The binder in this run covers a largely hydrophobic patch on spore coat protein CotH from Morganellaceae. Several strands lay out phenylalanine, isoleucine, leucine and valine side chains, with threonines among them and lysine-bearing loops around the rim. Against this surface lie the two helices of a 67-residue minibinder.

The target sequence, possibly a single domain of the protein: MKNKFYLIFIFLFSFKAFSHCGNKVNLKDGINLIDLNGDGKKDVVFYAKFENNTSHPSNTLTVFMKNESGKFNIVPLPNDIGFTWFDFKLSASEIKTQDYELRVKNGVYYIVFFHKKNNDDDIFGEYPVEFIKYDIKYNNEVPGISNYYWNYTKSYLTKKKYKNASDAITEYNIECSL

The starting binder: MSSEELREELNKLFEKFQQFLAEHQQNGQANDPKMRAEIQGYVDALNALITKFMEEEEEEEEEEEES

Modelled complex:
């Protein structure tokens, strides 16, 4: 009786933990119309290549949220450093040092940003990868100004080291399921 | 203007905006007041075009459902 209840609880927790990972959203080049916050109104996700003076153009993602007045507000990156998410590969290699994924779970969209945490000049080395989850939030504390932002929710630093940050996604998907 | 023509105009403006943002991010000068003013100019222009594009897309969908 007690052991069956405990096993049922563990099984249910594990099953729901798999659903916590969300699914990667497939974006087409240019304008994507997506209801990002579930309000029934389409928002704009602009997905485009950016020439970054390397052999690997970055894929960029820029978000405009439709506010209550029907006006679109650009959503800045966390920490006031820009307005577009981008990936980066080292020139003449397959080594990705940072990337992002737009994911959806139960109709809720979010960004998972990830990057190698290197502490020295060896940019080709193996390092832990930090995964950071951001949700879209609205701040209604400033009258007359709509204020959408990427809100930090949690992060995960991988236990293993990786040369290519994309190889760490499997470890992240296991962790987010737990 | 058709939704296809509006999409092309939007893509052109977005490409200019992304090039502007990336150049300033590469140069490490994200907090320059002139940069902030130019960003607002791009956002205002994009807002106007996005609004027109979405209205045209919605109108085209309604016509297809009526047929």
């Amino acid at each position: 009786m007690k052991n069956k209840f405990y096993l049922i609880f563990i099984f249910l927790f594990s099953f729901k933990a798999f659903s916590h990972c969300g699914n990667k959203v497939n974006l087409k080049d240019g304008i994507n119309l997506i209801d990002l916050n579930g309000d029934g109104k389409k928002d704009v996700v602009f997905y485009a290549k950016f020439e970054n003076n390397t052999s690997h153009p970055s894929n960029t993602l820029t978000v405009f949220m439709k506010n209550e007045s029907g006006k679109f507000n650009i959503v800045p990156l966390p920490n006031d450093i820009g307005f577009t998410w981008f990936d980066f590969k080292l020139s003449a290699s397959e080594i990705k040092t940072q990337d992002y994924e737009l994911r959806v779970k139960n109709g809720v969209y979010y960004i998972v940003f990830f990057h190698k945490k290197n502490n020295d000049d060896d940019i080709f080395g193996e390092y832990p990868v930090e995964f950071i989850k951001y949700d879209i939030k609205y701040n209604n504390e400033v009258p007359g100004i709509s204020n959408y932002y990427w809100n930090y929710t949690k992060s995960y630093l991988t236990k293993k080291k990786y040369k290519n940050a994309s190889d760490a996604i499997t470890e992240y998907n296991i962790e987010c399921s737990l | 203007m058709s939704s296809e023509e509006l999409r092309e105009e939007l893509n052109k403006l977005f490409e200019k905006f992304q090039q502007f943002l990336a150049e300033h991010q590469q140069n490490g000068q994200a907090n320059d007041p002139k940069m902030r003013a130019e960003i607002q100019g791009y956002v205002d222009a994009l807002n106007a075009l996005i609004t027109k594009f979405m209205e045209e897309e919605e109108e085209e969908e309604e016509e297809e459902e009526e047929s």

Every structure and outcome here is computed from models of the interface, and none is measured. Each mutant is built on the working design, the best so far, and compared with it. Swaps are always in the binder.

## Mutant 1: L10Y+A22V+N47L

On helix 1, L10 rests on target I31 and A22 on target F50. On helix 2, N47 lies against target K71 and F72 and hydrogen-bonds to the F72 backbone.

After these swaps, the binder is predicted to lose much of its affinity, and the model cannot place it reliably. Leucine cannot make asparagine's side-chain hydrogen bond, and the other swaps add bulk at existing contacts. Any of these could be responsible.

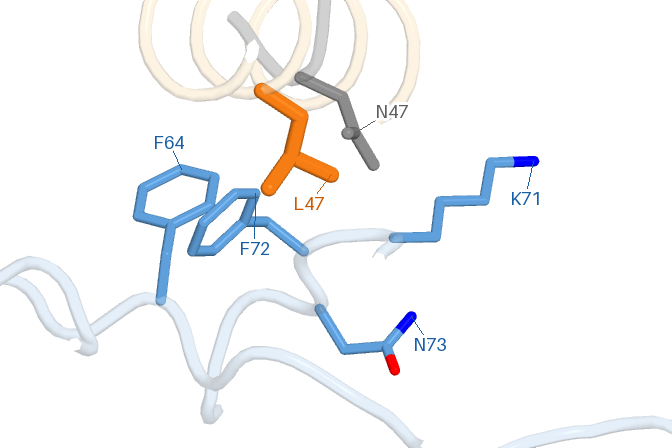
N47L overlaid on the earlier pose near target F64, K71, F72 and N73, with the old side chain gray, the new one orange and the target blue. Here and below, any dashes link polar atoms that lie close in one sampled model; only those that persist from model to model count as bonds in the text.

## Mutant 2: N47Q

This swap lengthens the side chain that bonds to the target's F72 backbone, while keeping its amide.

The predicted interface is about as good as before, and the starting binder remains the working design. Q47 keeps that bond and the packing against target K71 and F72, while binder Q18 adds a bond to the target's T60 backbone. The site seems to accept an amide of either length.

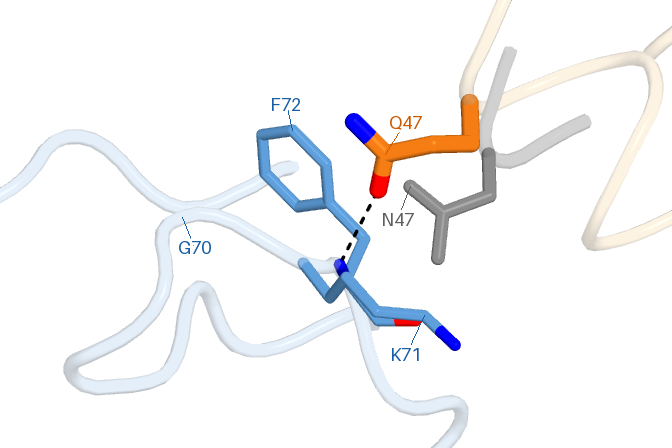
N47Q beside target G70, K71 and F72.

## Mutant 3: L46T+N47Y+F53K

All three positions are on helix 2. L46 touches target F64, N47 bonds to the target's F72 backbone, and F53 covers target L33.

For predicted binding, the combination is very harmful, and no dependable pose emerges. Two hydrophobic contact residues turn polar as the amide gives way to a bulky ring, so there are several plausible causes.

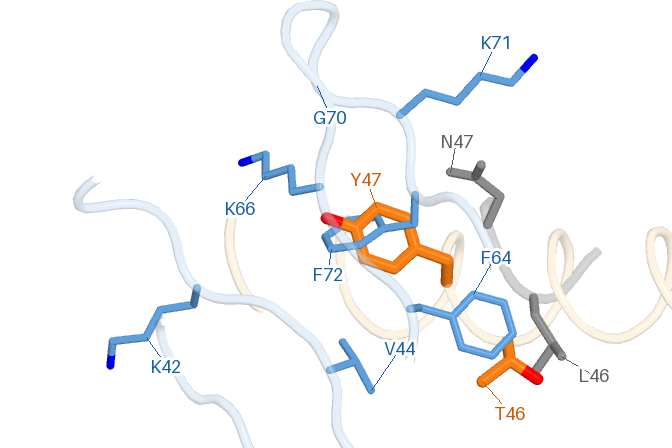
N47Y and L46T overlaid on the earlier pose near target V44, F64, K71 and F72.

## Mutant 4: N31D+R36Q+N47Y

N31, in the binder's loop, only grazes target D80, and R36 on helix 2 has no lasting target contact. N47 again supplies the bond to target F72.

The computed result is a major setback, with the binder's position uncertain. N47Y is the natural suspect, since it replaces the only firm contact of the three. But D31 could also repel target D80, and the tyrosine is never tested alone.

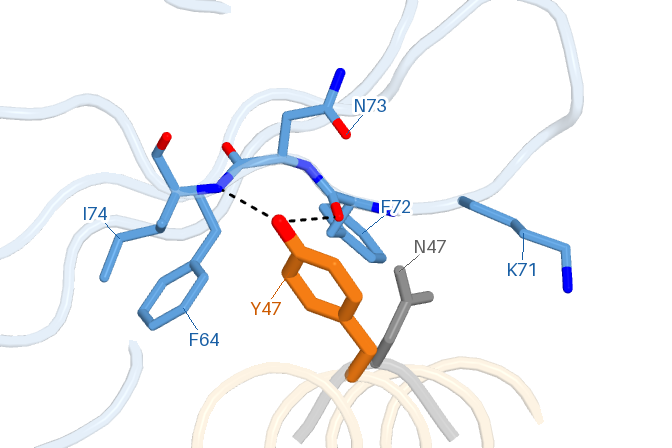
N47Y among target F64, K71, F72, N73 and I74.

## Mutant 5: L10I+F14I+F53K

L10 touches target I31, and F53 touches target L33. F14, on helix 1, sits amid target I31, V44, F46 and F64.

In the model, these swaps appear strongly detrimental to binding, leaving no trustworthy placement. Isoleucine is hydrophobic but may not fill the space of a phenyl ring, and its branching near the backbone suits helices less than leucine does. A charge facing target L33 could add to the cost.

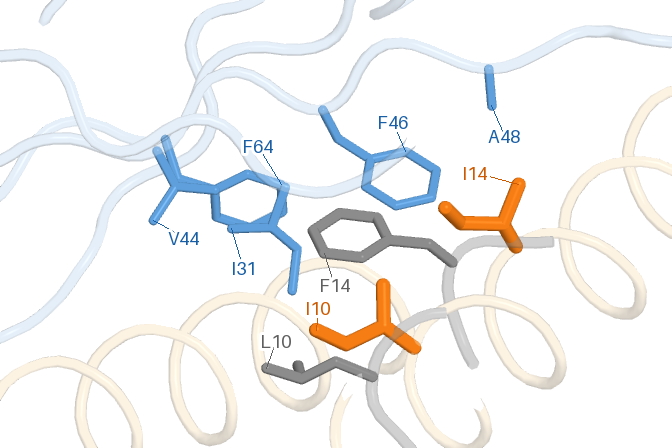
F14I and L10I overlaid on the earlier pose near target I31, V44, F46 and F64.

## Mutant 6: F14R+F53M

Two rings are replaced: F14 in the hydrophobic cluster around target F46, and F53 over target L33.

Predicted binding suffers badly, and the model finds no convincing complex. Methionine preserves the oily character of position 53, so the likelier problem is arginine, whose charge would be costly to bury in that cluster.

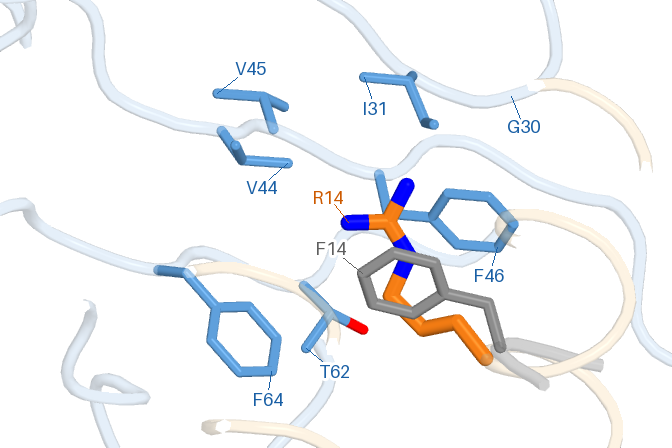
F14R overlaid on the earlier pose near target I31, V44, F46, T62 and F64.

## Mutant 7: F14V+N31L+L46S

F14 and L46 both contact target F64, from different helices. The loop residue N31 just brushes target D80.

With these swaps, the binder is expected to bind far more weakly, and its pose is again unresolved. Shrinking both F14 and L46 probably leaves the middle of the patch poorly filled, though their separate effects are unknown.

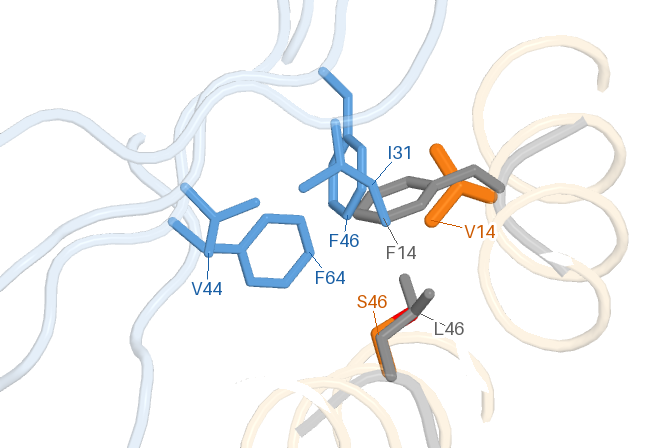
F14V and L46S with target I31, V44, F46 and F64.

## Mutant 8: N11V+L21E+M54V

On helix 1, N11 lightly touches target G30, I31 and F46, and L21 leans on target F83. On helix 2, M54 reaches target L33, K42 and F72.

The predicted interface is better, and this mutant becomes the working design. E21 still lies against target F83, but now hydrogen-bonds to its backbone and to target T84. V11 only skims target F46, and V54 retains just target F72. Binder F14 and F17 pick up target T62 and F83, respectively.

Glutamate may suit this loop because its carbon stem can pack while its tip accepts hydrogen bonds. That makes L21E an appealing explanation, though the swaps are not separated.

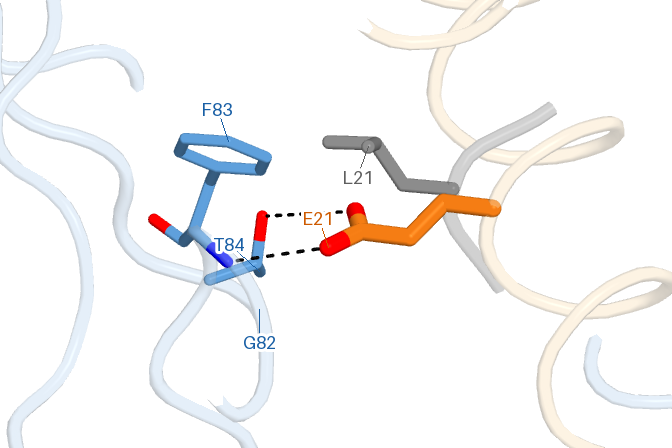
L21E beside target G82, F83 and T84.

## Mutant 9: R7E+E57Y

R7, on helix 1, touches target I31, and in the starting model it sits near the like charge of target K28. E57, on helix 2, has no stable target contact.

For predicted binding, the pair is beneficial, and both swaps are carried forward. E7 keeps the contact with target I31, and Y57 settles on target L33. Binder V11 now packs against target F46, although F17 loses target I74 and E21 loses its bond to target T84. The gain could come from removing positive charge near the lysine, covering the leucine, or both.

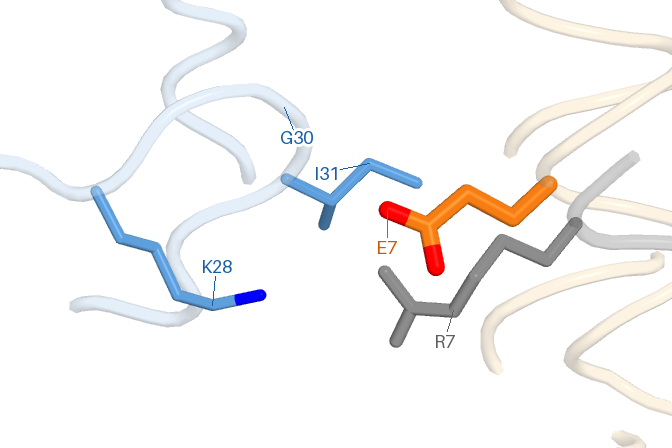
R7E near target K28, G30 and I31.

## Mutant 10: V43L+Y57L

V43, on helix 2, contacts target I74 and F83, while Y57 covers target L33.

The computed change is roughly neutral, so the working design stays. L43 keeps only target I74, and L57 hardly reaches target L33. Binder F17 regains target I74, and N47 shifts its bond from the target's I74 backbone to that of F72 while losing some packing. Gains and losses may cancel, or the tyrosine's contact may matter little.

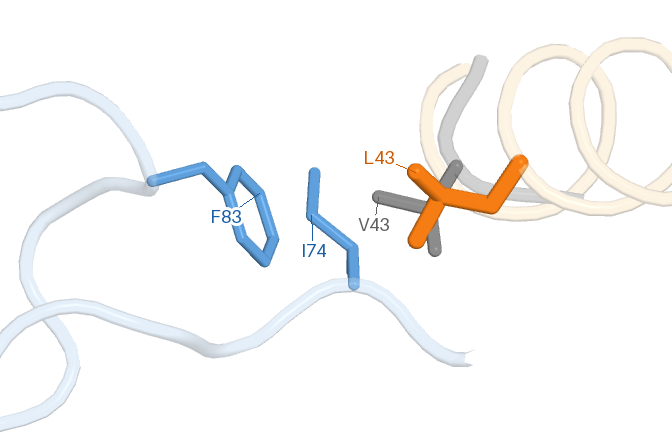
V43L beside target I74 and F83.

## Mutant 11: V43I+E58M

V43, next to target I74 and F83, grows by one carbon. E58, further along helix 2, has only a glancing contact with target K66.

The pair appears highly detrimental to predicted binding. Yet I43 keeps its predecessor's partners, and M58 reaches target L33. Binder N47 shifts its bond to target F72 and loses target N73, and binder T51 leaves target K71. Losing a negative charge near target K66 might contribute, but the contacts do not explain so large a drop.

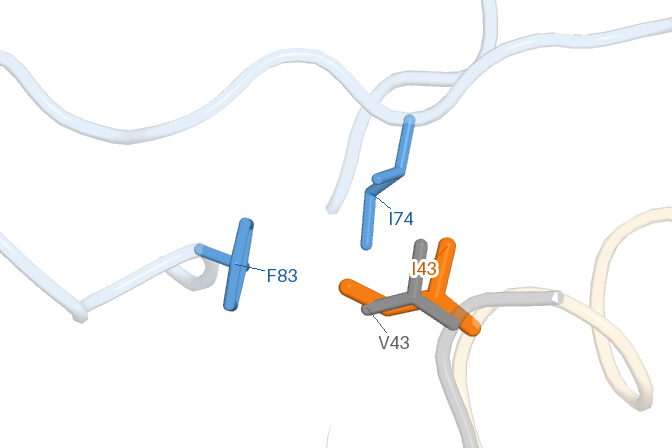
V43I beside target I74 and F83.

## Mutant 12: I39M+V43Q

I39 and V43, a turn apart on helix 2, both touch target F83, and V43 also meets target I74.

Predicted binding suffers, and the working design is unchanged. M39 and Q43 keep the same partners, and binder E21 regains its bond to target T84, but binder T51 loses target K71. A polar amide may fit poorly between hydrophobic side chains, though the flexible methionine could be responsible instead.

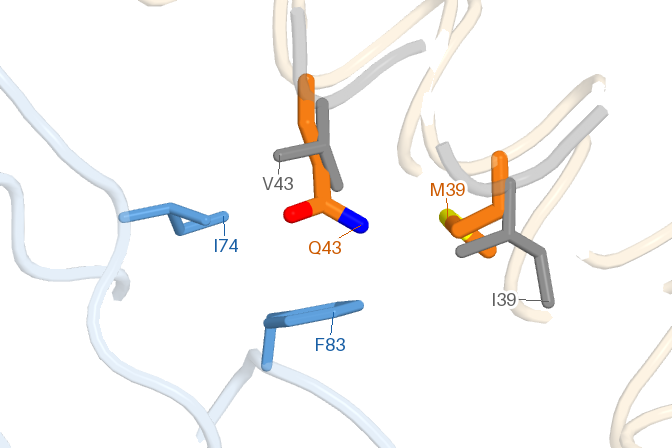
V43Q and I39M with target I74 and F83.

## Mutant 13: V11M

V11, on helix 1, rests against target F46.

After V11M, the binder is predicted to gain affinity, and this becomes the working design. M11 spans target G30, I31 and F46. Binder F17 recovers target I74, and E21 and N47 bond to target T84 and the F72 backbone, respectively. Meanwhile, binder E7, V43 and N47 lose packing against target I31, F83 and N73, in that order.

Here the credit belongs to a single swap. Methionine's long, flexible side chain probably covers surface that valine cannot reach, and it also favors a helix.

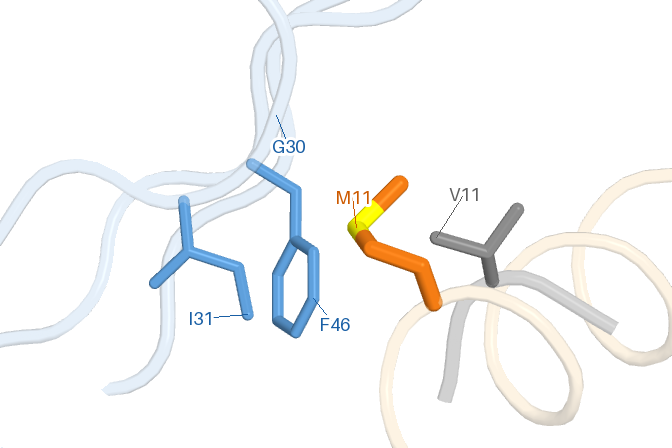
V11M with target G30, I31 and F46.

## Mutant 14: F14Q+N47V+I50E

F14 now contacts target F46 and T62. N47 touches target F64 and F72 and bonds to the F72 backbone. I50, on helix 2, nestles among target V44, F46, F64 and F72.

The computed interface is far worse, and the binder shifts position. Q14 keeps target F46 and bonds to target T62, but V47 holds no consistent contact and E50 only grazes target F72. Binder M11 and F53 lose target I31 and L33, respectively. A new hydrogen bond seems poor compensation for removing a ring and an amide and putting charge into the hydrophobic center.

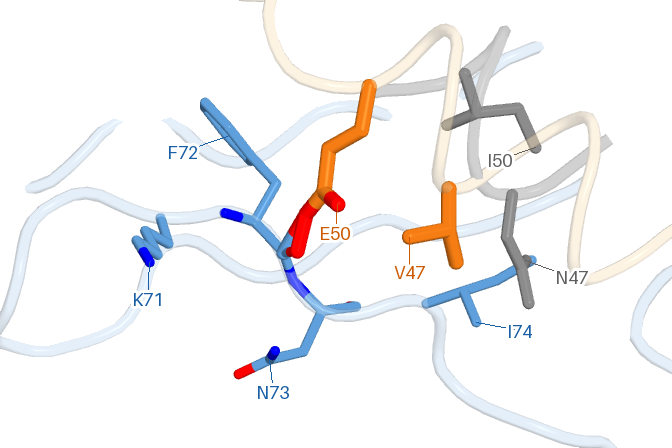
I50E and N47V near target K71, F72, N73 and I74, with the old binder overlaid on the new pose.

## Mutant 15: F14D

This time F14, lying against target F46 and T62, changes alone.

For predicted binding, F14D is very harmful. D14 still touches target F46, but the binder moves: M11 loses target G30 and I31, and Q18 loses its bond to target T60. A short, charged side chain probably cannot support helix 1 on this surface as the ring does.

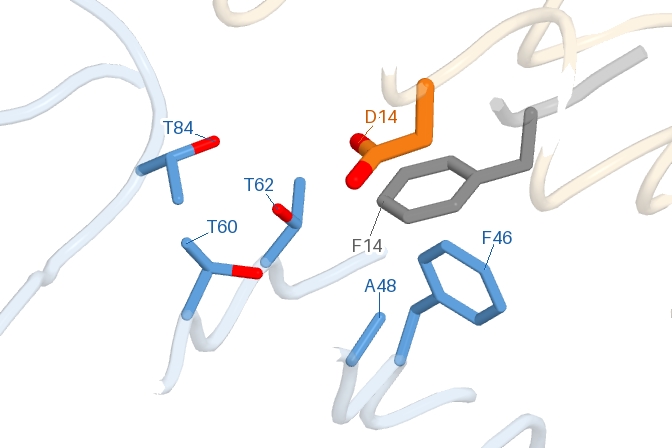
F14D with target F46, A48, T60, T62 and T84.

## What this target wants

The best design is mutant 13, which differs from the start by R7E+N11M+L21E+M54V+E57Y. Its interface is modelled with confidence and predicted to be far better than the original.

The final binder: MSSEELEEELMKLFEKFQQFEAEHQQNGQANDPKMRAEIQGYVDALNALITKFVEEYEEEEEEEEES

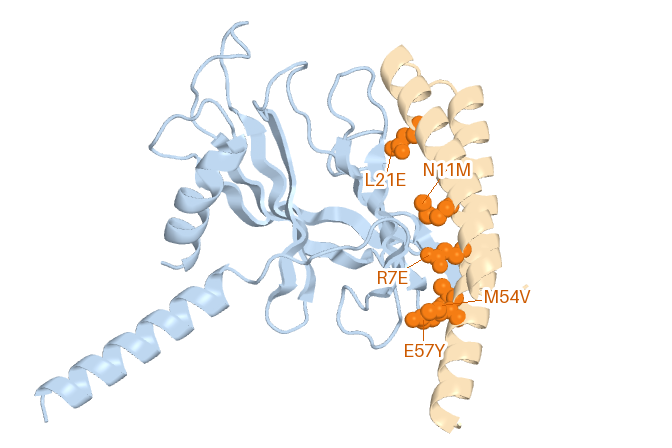
The whole final complex, with the target pale blue, the binder pale orange and side chains that differ from the start as orange spheres.

The predictions favor a hydrophobic center, with binder F14 on target F46 and T62, L46 on target F64, and I50 among target V44, F46, F64 and F72. Every mutant that replaces F14 fares far worse, although only aspartate is tested alone. Beside this center, a long hydrophobic side chain at binder position 11 has the clearest support.

Around it, the best model uses hydrophobic residues to cover the rest of the patch: binder L10, F53 and Y57 over target I31 and L33, and F17, I39 and V43 over target I74 and F83. Polar groups are favored where they find partners, with asparagine or glutamine at binder position 47 for the target's F72 backbone, Q18 for target T60, and E21 for target F83 and T84. Glutamate at binder position 7 and valine at 54 accompany predicted gains, but neither is isolated.

The models argue against shrinking the central side chains, putting charge among them, or giving up the amide at position 47, though most of that evidence comes from combined swaps.